Point mutations in a minibinder against a bacterial DUF4911 protein

The target was a bacterial protein containing a DUF4911 domain, a domain of unknown function. Its binding site was a mostly helical surface on which nonpolar and aromatic side chains lay among charged ones. The binder was a minibinder of 94 residues.

Target sequence: MNPPTEIVLRTFKIEPKEIVFIKAILESYEGMVVMRTLEVGQPIIELLIAHDFSETIARVLEDLKKQVVLEEVPRPENAPSWP

Starting binder sequence: SHFLFGNMPRESLERAYKILVKLSSKLPRPRVLAATFLVAAYMGDKEALEEAIEDLREARKKYPKEMEKVKEDLFKEAEEHPRIRKSVEEVFKD

This is the structural model for those sequences.
Amino acid sequence: MNPPTEIVLRTFKIEPKEIVFIKAILESYEGMVVMRTLEVGQPIIELLIAHDFSETIARVLEDLKKQVVLEEVPRPENAPSWP
Amino acid sequence: SHFLFGNMPRESLERAYKILVKLSSKLPRPRVLAATFLVAAYMGDKEALEEAIEDLREARKKYPKEMEKVKEDLFKEAEEHPRIRKSVEEVFKD
């Protein structure tokens, strides 16, 4: 029996000036989270988080919030599928 | 994939270090340790760098396959930023 693969999607509004910093931090956790930007001009990011690491990534996001604006927002209806 | 720390100003490196050193102590996986190592190296913090080198050398024992990819990425980083090459070599010497 193959175990199911579970993911968590979380969507945030961020300040454009912080996108490189946020990306650099999250790329340190490759294999646990993937980040993409969804909209040009109003940077909304979407995180695809492996379920087994959801608590770990939540702690990373809590630490990030101490230094940057991260406003969780609903996933846009027109968001592209993940590949 | 590549690391983004090499072009960051010092203020951003210090912000990154506070997050990464805390999280790498709780989750000492090779990629997180490599990020902490790079930030320490680019900040010029000798004590933090020595600790990060030791942590990566221990990770070579525990996660040898994952460390093979990290080795490729760190040497690629050293091509862009030669000043860290000696430290990268220290991690991977026998």
């Amino acid at each position: 029996m193959n175990p199911p693969t579970e993911i968590v999607l979380r969507t945030f509004k961020i300040e454009p000036k912080e996108i490189v910093f946020i990306k650099a931090i999250l790329e340190s956790y490759e294999g646990m989270v993937v980040m993409r930007t969804l909209e040009v001009g109003q940077p909304i990011i979407e995180l695809l988080i492996a379920h087994d690491f959801s608590e770990t990534i939540a702690r990373v996001l809590e630490d990030l919030k101490k230094q940057v604006v991260l406003e969780e927002v609903p996933r846009p209806e027109n968001a592209p599928s993940w590949p | 994939s590549h690391f983004l720390f090499g072009n960051m100003p010092r203020e951003s490196l210090e912000r990154a270090y506070k997050i990464l050193v805390k999280l790498s102590s709780k989750l000492p996986r090779p990629r997180v340790l490599a990020a902490t190592f790079l930030v320490a190296a680019y900040m010029g913090d000798k004590e933090a760098l020595e600790e990060a080198i030791e942590d990566l050398r221990e990770a070579r024992k525990k996660y040898p396959k994952e460390m093979e990819k990290v080795k490729e990425d760190l040497f690629k980083e050293a091509e862009e930023h030669p000043r860290i090459r000696k430290s990268v070599e220290e991690v991977f010497k026998d």

All structures and all gains or losses in binding were computed, and none was checked by experiment.

In the starting model, the binder's first helix laid I19, L20 and L23 against target F21, I25, Y29, V60 and L64, while binder R15 and K22 formed salt bridges with target E18 and D63. The binder's N-terminal loop met target A24, and its second helix met target S28, Y29 and E30. Each mutant carried one new mutation and was compared with the best design so far.

1. Changing L to E at position 27, in the loop after the binder's first helix, was predicted to strengthen binding greatly. The leucine had rested against target M32. The glutamate only grazed target T56 and R59, while binder R29 took up the contact with M32 and binder V32 gained one with target S28. An acid near R59 may have been electrostatically favorable, but no salt bridge appeared, and the contacts did not fully explain so large a gain. The mutation was carried forward.

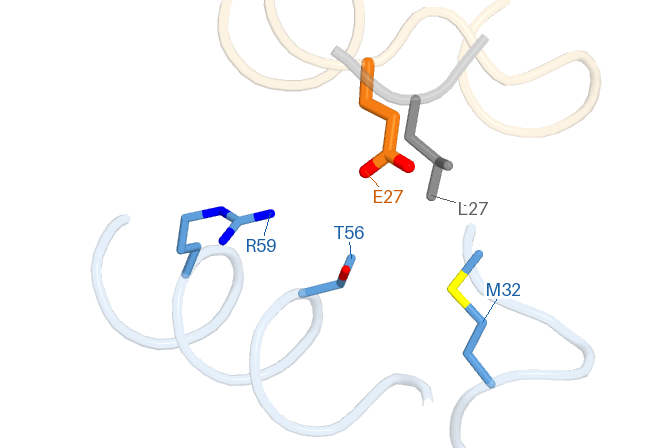
L to E at binder position 27, with the old side chain in gray, the new one in orange, and target M32, T56 and R59 in blue. Each close-up shows one of several predicted models, with close polar atoms joined by dashes; the text follows the consensus of the predictions, so the two can differ.

2. The mutation of L to W at position 23, in the first helix, was predicted to be neutral. Leucine had touched target Y29, V60 and D63. Tryptophan kept Y29 and V60, reached target R59 and hydrogen-bonded to D63. However, binder K26 lost its salt bridge to D63, and some packing elsewhere disappeared. Gains and losses probably cancelled, and leucine was retained.

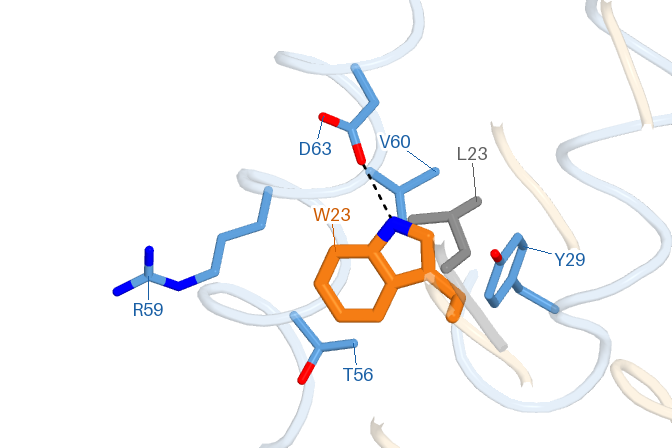
L to W at binder position 23, with target Y29, T56, R59, V60 and D63.

3. With L to N at position 4, in the N-terminal loop, predicted affinity was essentially unchanged. The binder traded nonpolar contact with target K23 and A24 for a hydrogen bond to target E27. Either kind of interaction seemed to serve at this spot, and the mutation was not kept.

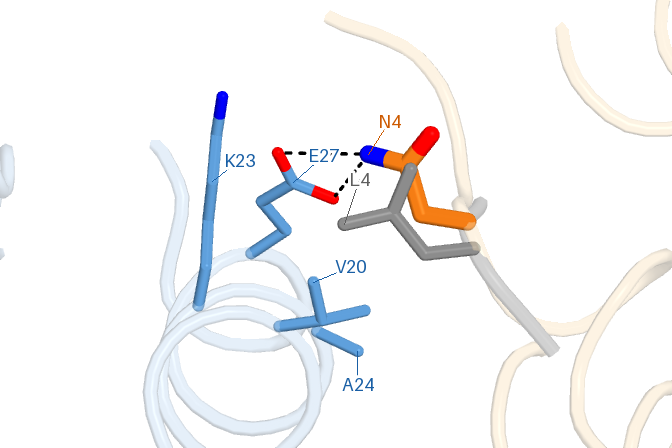
L to N at binder position 4, with target V20, K23, A24 and E27.

4. The mutant with K to M at position 26, late in the first helix, was predicted to bind more weakly. Lysine had formed a salt bridge with target D63, whereas the uncharged methionine lay against target R59. The charge pair was apparently worth more than the new packing, so lysine stayed.

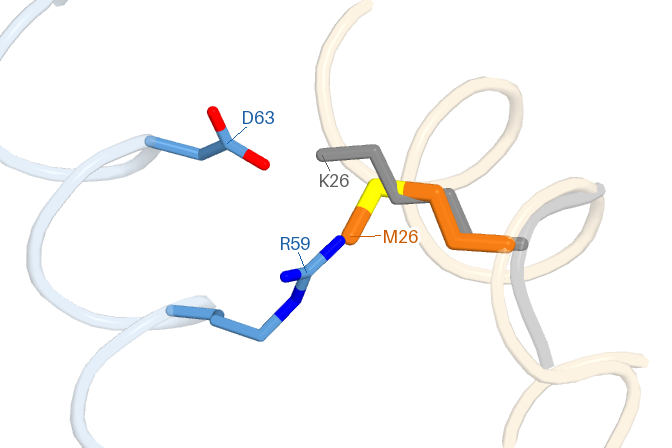
K to M at binder position 26, with target R59 and D63.

5. Replacing S with Y at position 12, early in the first helix, had no appreciable predicted effect. Serine had only brushed target F21. Tyrosine leaned on that ring and hydrogen-bonded to the backbone of target K17, while binder V32 lost contact with target S28. The added contacts brought no net benefit, and the mutant was set aside.

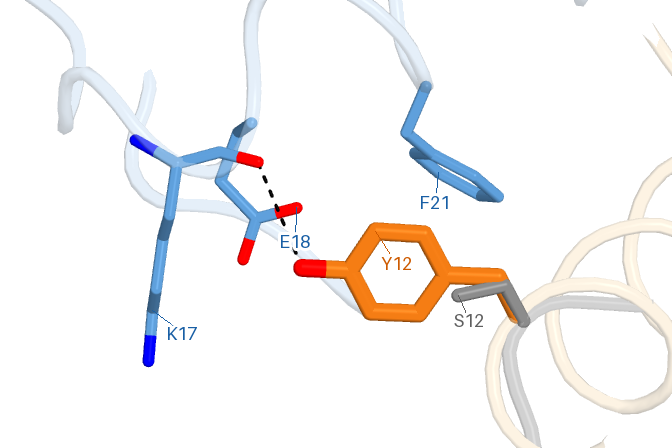
S to Y at binder position 12, with target K17, E18 and F21.

6. The mutation of L to I at position 23 was predicted to be deleterious. Isoleucine still met target Y29 and V60 but no longer reached D63. Binder K26 lost its bridge to D63, and binder R31 and V32 lost their packing against target S28, although binder E27 gained a hydrogen bond to target T56. Unlike tryptophan, isoleucine offered D63 nothing in place of the lost bridge, which may explain the difference. Leucine remained.

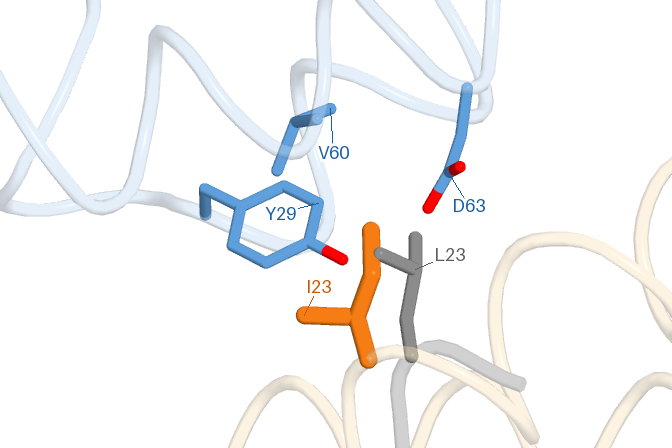
L to I at binder position 23, with target Y29, V60 and D63.

7. For R to I at position 29, in the loop before the second helix, the predicted effect was positive. Arginine had touched only target M32, but isoleucine engaged both M32 and target Y29. A compact nonpolar side chain plausibly suited this methionine and aromatic ring better than a long, charged one. Binder I19 also shifted its contacts from target F21 and Q67 to I25 and D63. This mutant became the best design so far.

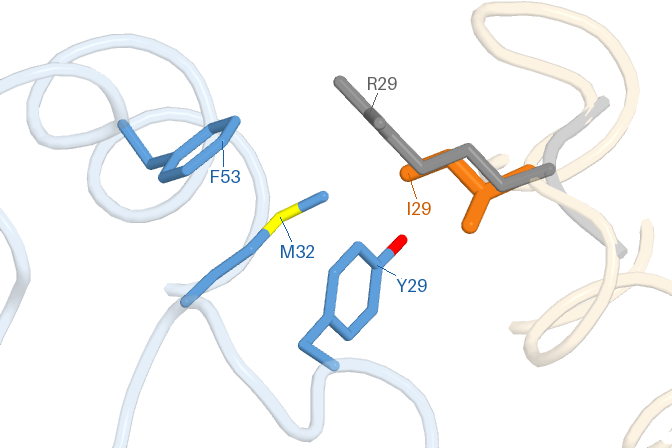
R to I at binder position 29, with target Y29, M32 and F53.

8. Changing I to L at position 19, in the middle of the first helix, was predicted to strengthen binding. Leucine kept the contacts with target I25, D63 and L64 and added F21, and binder E27 gained a hydrogen bond to target T56. Leucine branches farther from the backbone than isoleucine and generally favors helices, so it may have fitted this largely nonpolar patch more comfortably. The mutation was carried forward with those at positions 27 and 29.

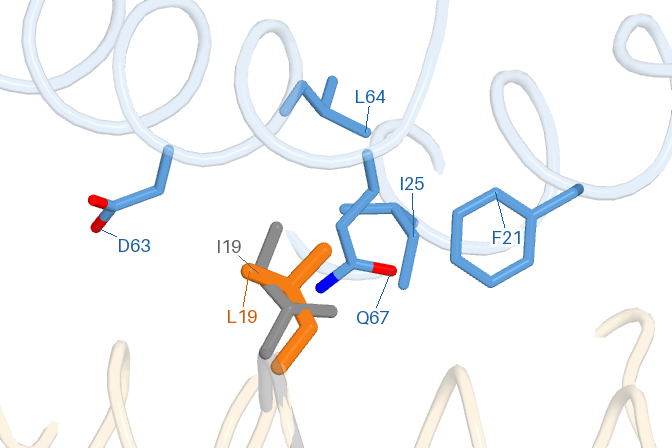
I to L at binder position 19, with target F21, I25, D63, L64 and Q67.

9. With R to L at position 15, in the first helix, predicted affinity was far lower. Arginine had formed a salt bridge with target E18, lain against F21 and hydrogen-bonded to the backbone of Q67. The mutant could not be placed reliably on the target, so its contacts were unknown. Leucine can make neither polar interaction, which suggested that arginine anchored this end of the interface. The mutation was rejected.

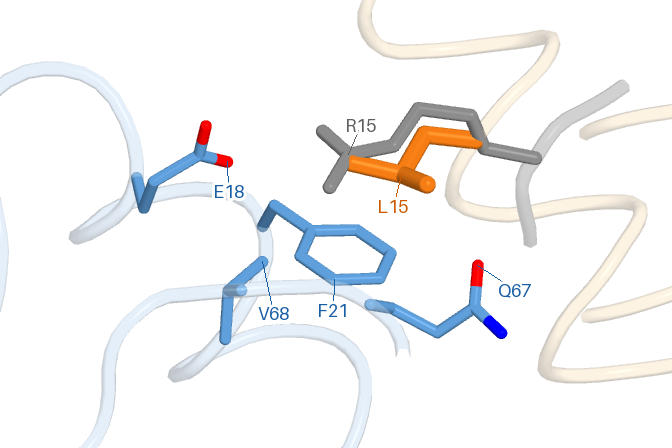
R to L at binder position 15, with target E18, F21, Q67 and V68.

10. The mutation of S to D at position 12 was predicted to be neutral. Like serine, aspartate made only glancing contact with target F21. Binder M8 settled against target V20 and F21, while binder R15 lost its hydrogen bond to target Q67 and binder L19 lost F21. Together with the tyrosine mutant, this suggested a tolerant position. Serine was kept.

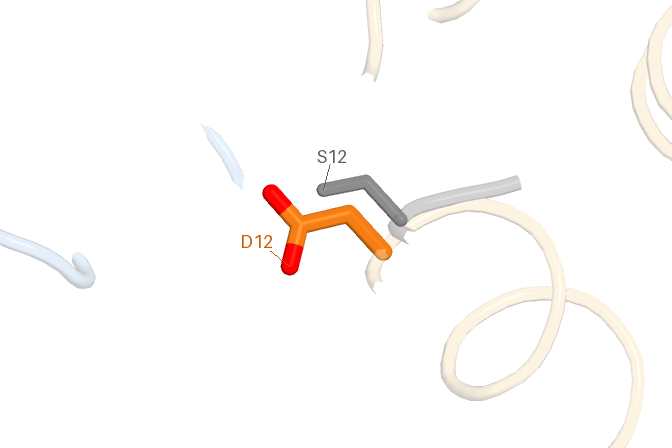
S to D at binder position 12, with no target residue near enough to be drawn.

11. Replacing F with W at position 5, in the N-terminal loop, was predicted to weaken binding. The larger ring kept target A24 and added I25. In the binder's second helix, however, R31 lost its hydrogen bond to the backbone of target E27 and its packing against target E30, and V32 lost target S28. The extra bulk may have disturbed the seating of that helix, and the mutation was dropped.

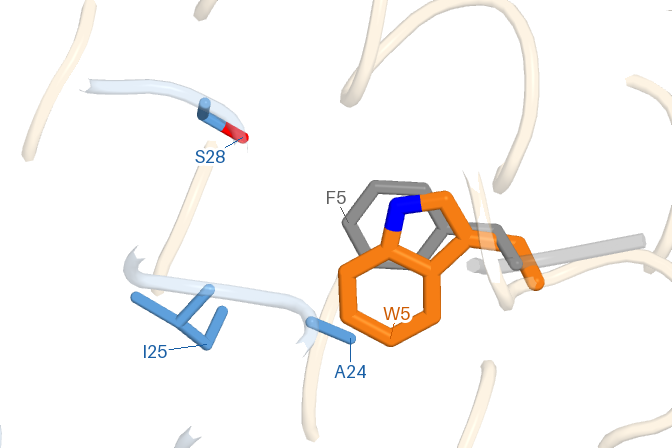
F to W at binder position 5, with target A24, I25 and S28.

12. For L to F at position 23, the predicted effect was negative. Phenylalanine touched target Y29, V60 and D63 just as leucine had, but binder K26 again lost its salt bridge. All three replacements here broke that bridge, and only tryptophan, which made its own hydrogen bond to D63, escaped a penalty. Preserving a polar partner for D63 thus seemed to matter more than size. Leucine was retained.

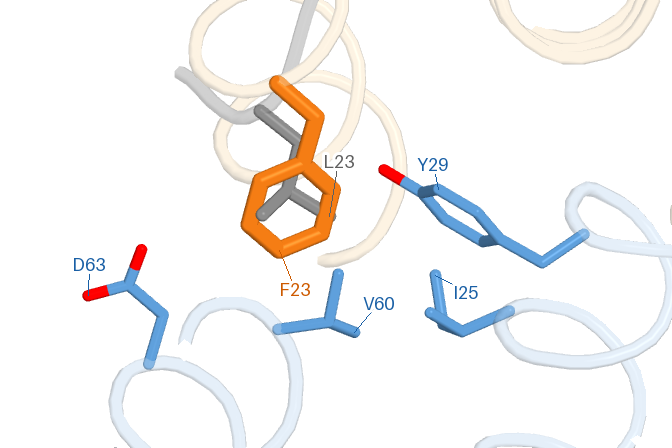
L to F at binder position 23, with target I25, Y29, V60 and D63.

13. Changing A to S at position 35, in the second helix, left predicted affinity about the same. Alanine had just reached target S28, and the new hydroxyl hydrogen-bonded to it, while binder E27 lost its bond to target T56. A new hydrogen bond need not help, since polar groups give up bonds to water to form it. The mutation was not adopted.

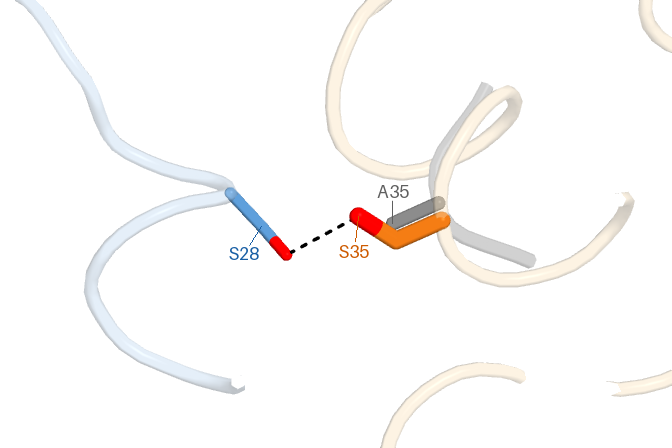
A to S at binder position 35, with target S28.

14. The mutant with V to I at position 32, also in the second helix, was predicted to bind about as tightly as the best design so far. Both side chains lay against target S28 and Y29, and binder R31 gained a hydrogen bond to the backbone of S28. The extra carbon was evidently tolerated without benefit, so valine stayed.

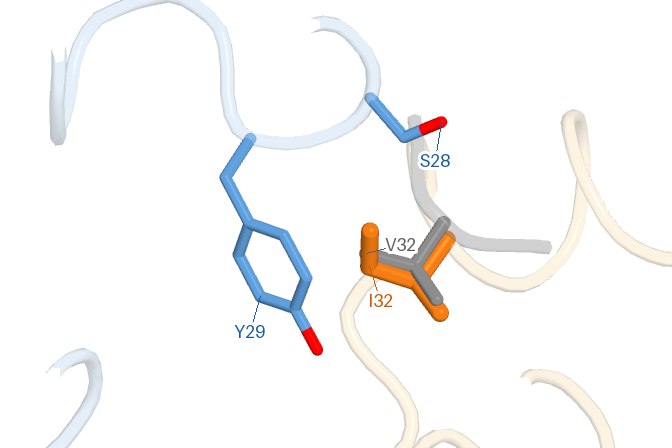
V to I at binder position 32, with target S28 and Y29.

15. The mutation of I to W at position 29 was predicted to be neutral. Tryptophan kept target M32 but exchanged target Y29 for T56. Binder L23 also lost Y29, and binder E27 lost its hydrogen bond to T56. Since both isoleucine and tryptophan served, nonpolar character may have counted for more here than exact shape. Isoleucine was kept.

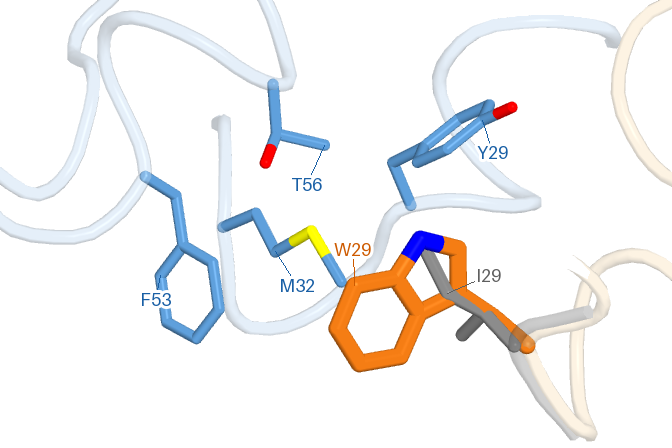
I to W at binder position 29, with target Y29, M32, F53 and T56.

16. With V to H at position 32, predicted affinity was lower. Histidine touched and hydrogen-bonded to target Y29 but gave up S28. Contacts shifted across the interface: binder L4 lost target A24, binder R15 lost its bond to target Q67, binder L19 lost target F21, and binder K26 came near the like-charged target K66. The polar ring probably fitted poorly where valine and isoleucine had sat well, and the mutation was discarded.

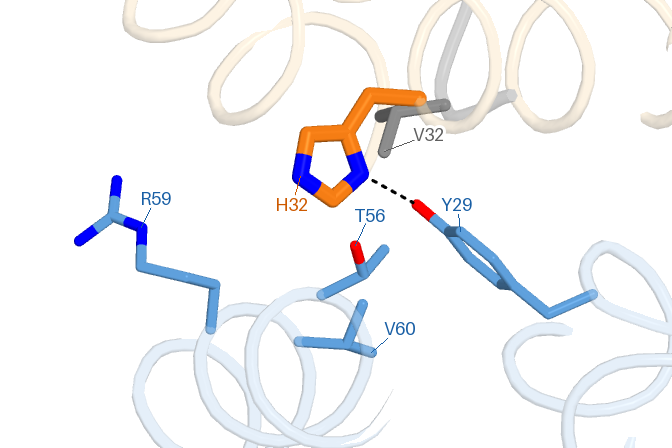
V to H at binder position 32, with the old binder overlaid on the new pose and target Y29, T56, R59 and V60 drawn.

17. Replacing K with L at position 22, in the first helix, was predicted to leave binding much as it was. Lysine had formed a salt bridge with target D63 but also lay near the positive target K66. Leucine still touched D63 and removed both the attraction and the repulsion, which may have offset each other. Binder K26 also remained to pair with D63. The mutation was not kept.

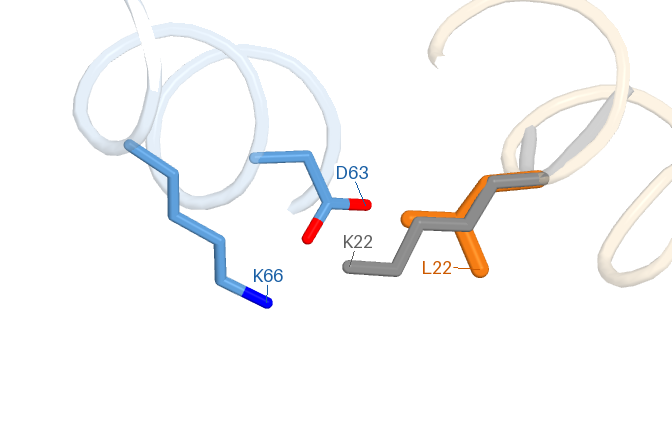
K to L at binder position 22, with target D63 and K66.

18. The mutant with M to I at position 8, in the loop before the first helix, was predicted to bind more weakly. Methionine had lightly touched target V20, F21 and A24. Isoleucine pressed on V20 alone, while binder R15 lost its bond to target Q67 and binder L19 lost target F21 and D63. The stiffer, branched side chain may have displaced the helix, although similar losses in mutant 10 had been harmless, leaving the cause uncertain. Methionine was retained.

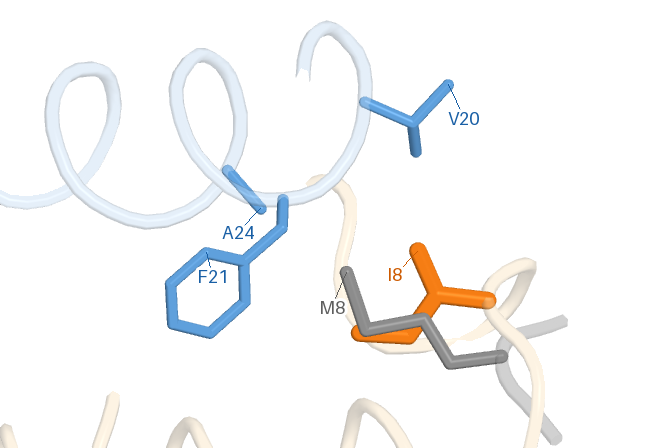
M to I at binder position 8, with target V20, F21 and A24.

The best design overall was mutant 8, which combined L to E at position 27, R to I at position 29 and I to L at position 19. Its interface was modelled with confidence, and it was predicted to bind far more tightly than the starting design.

Final binder sequence: SHFLFGNMPRESLERAYKLLVKLSSKEPIPRVLAATFLVAAYMGDKEALEEAIEDLREARKKYPKEMEKVKEDLFKEAEEHPRIRKSVEEVFKD

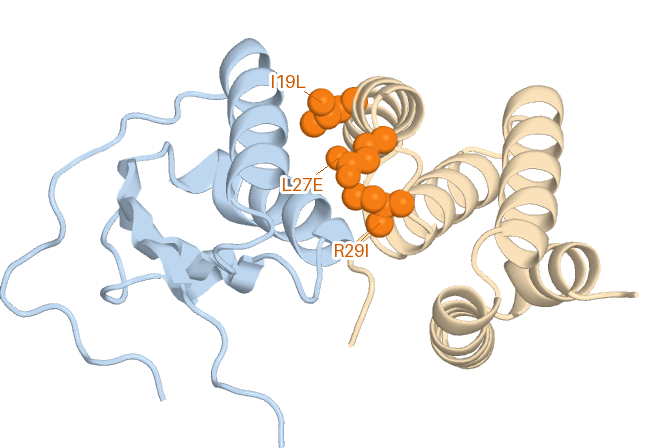
The final complex, with the target in pale blue, the binder in pale orange, and the side chains that differ from the start as orange spheres.

Against this target, the predictions favored a nonpolar core flanked by matched charges. In the core, they favored leucine at binder position 19 against target F21, I25 and L64, and leucine at 23 against target Y29 and V60, with tryptophan an equal alternative at 23. Binder position 29 suited isoleucine or tryptophan beside target M32, and position 32 suited valine or isoleucine beside target S28 and Y29. On the flanks, they favored arginine at binder position 15 for target E18, F21 and Q67, lysine at 26 for target D63, and glutamate at 27 near target T56 and R59. Binder positions 4, 12, 22 and 35 tolerated the replacements tried.

The predictions argued against removing the positive charge at binder position 15 or 26, and against isoleucine or phenylalanine at 23, which cost D63 a polar partner. They also disfavored tryptophan at 5, isoleucine at 8 and histidine at 32, where a new local contact came with losses elsewhere in the interface.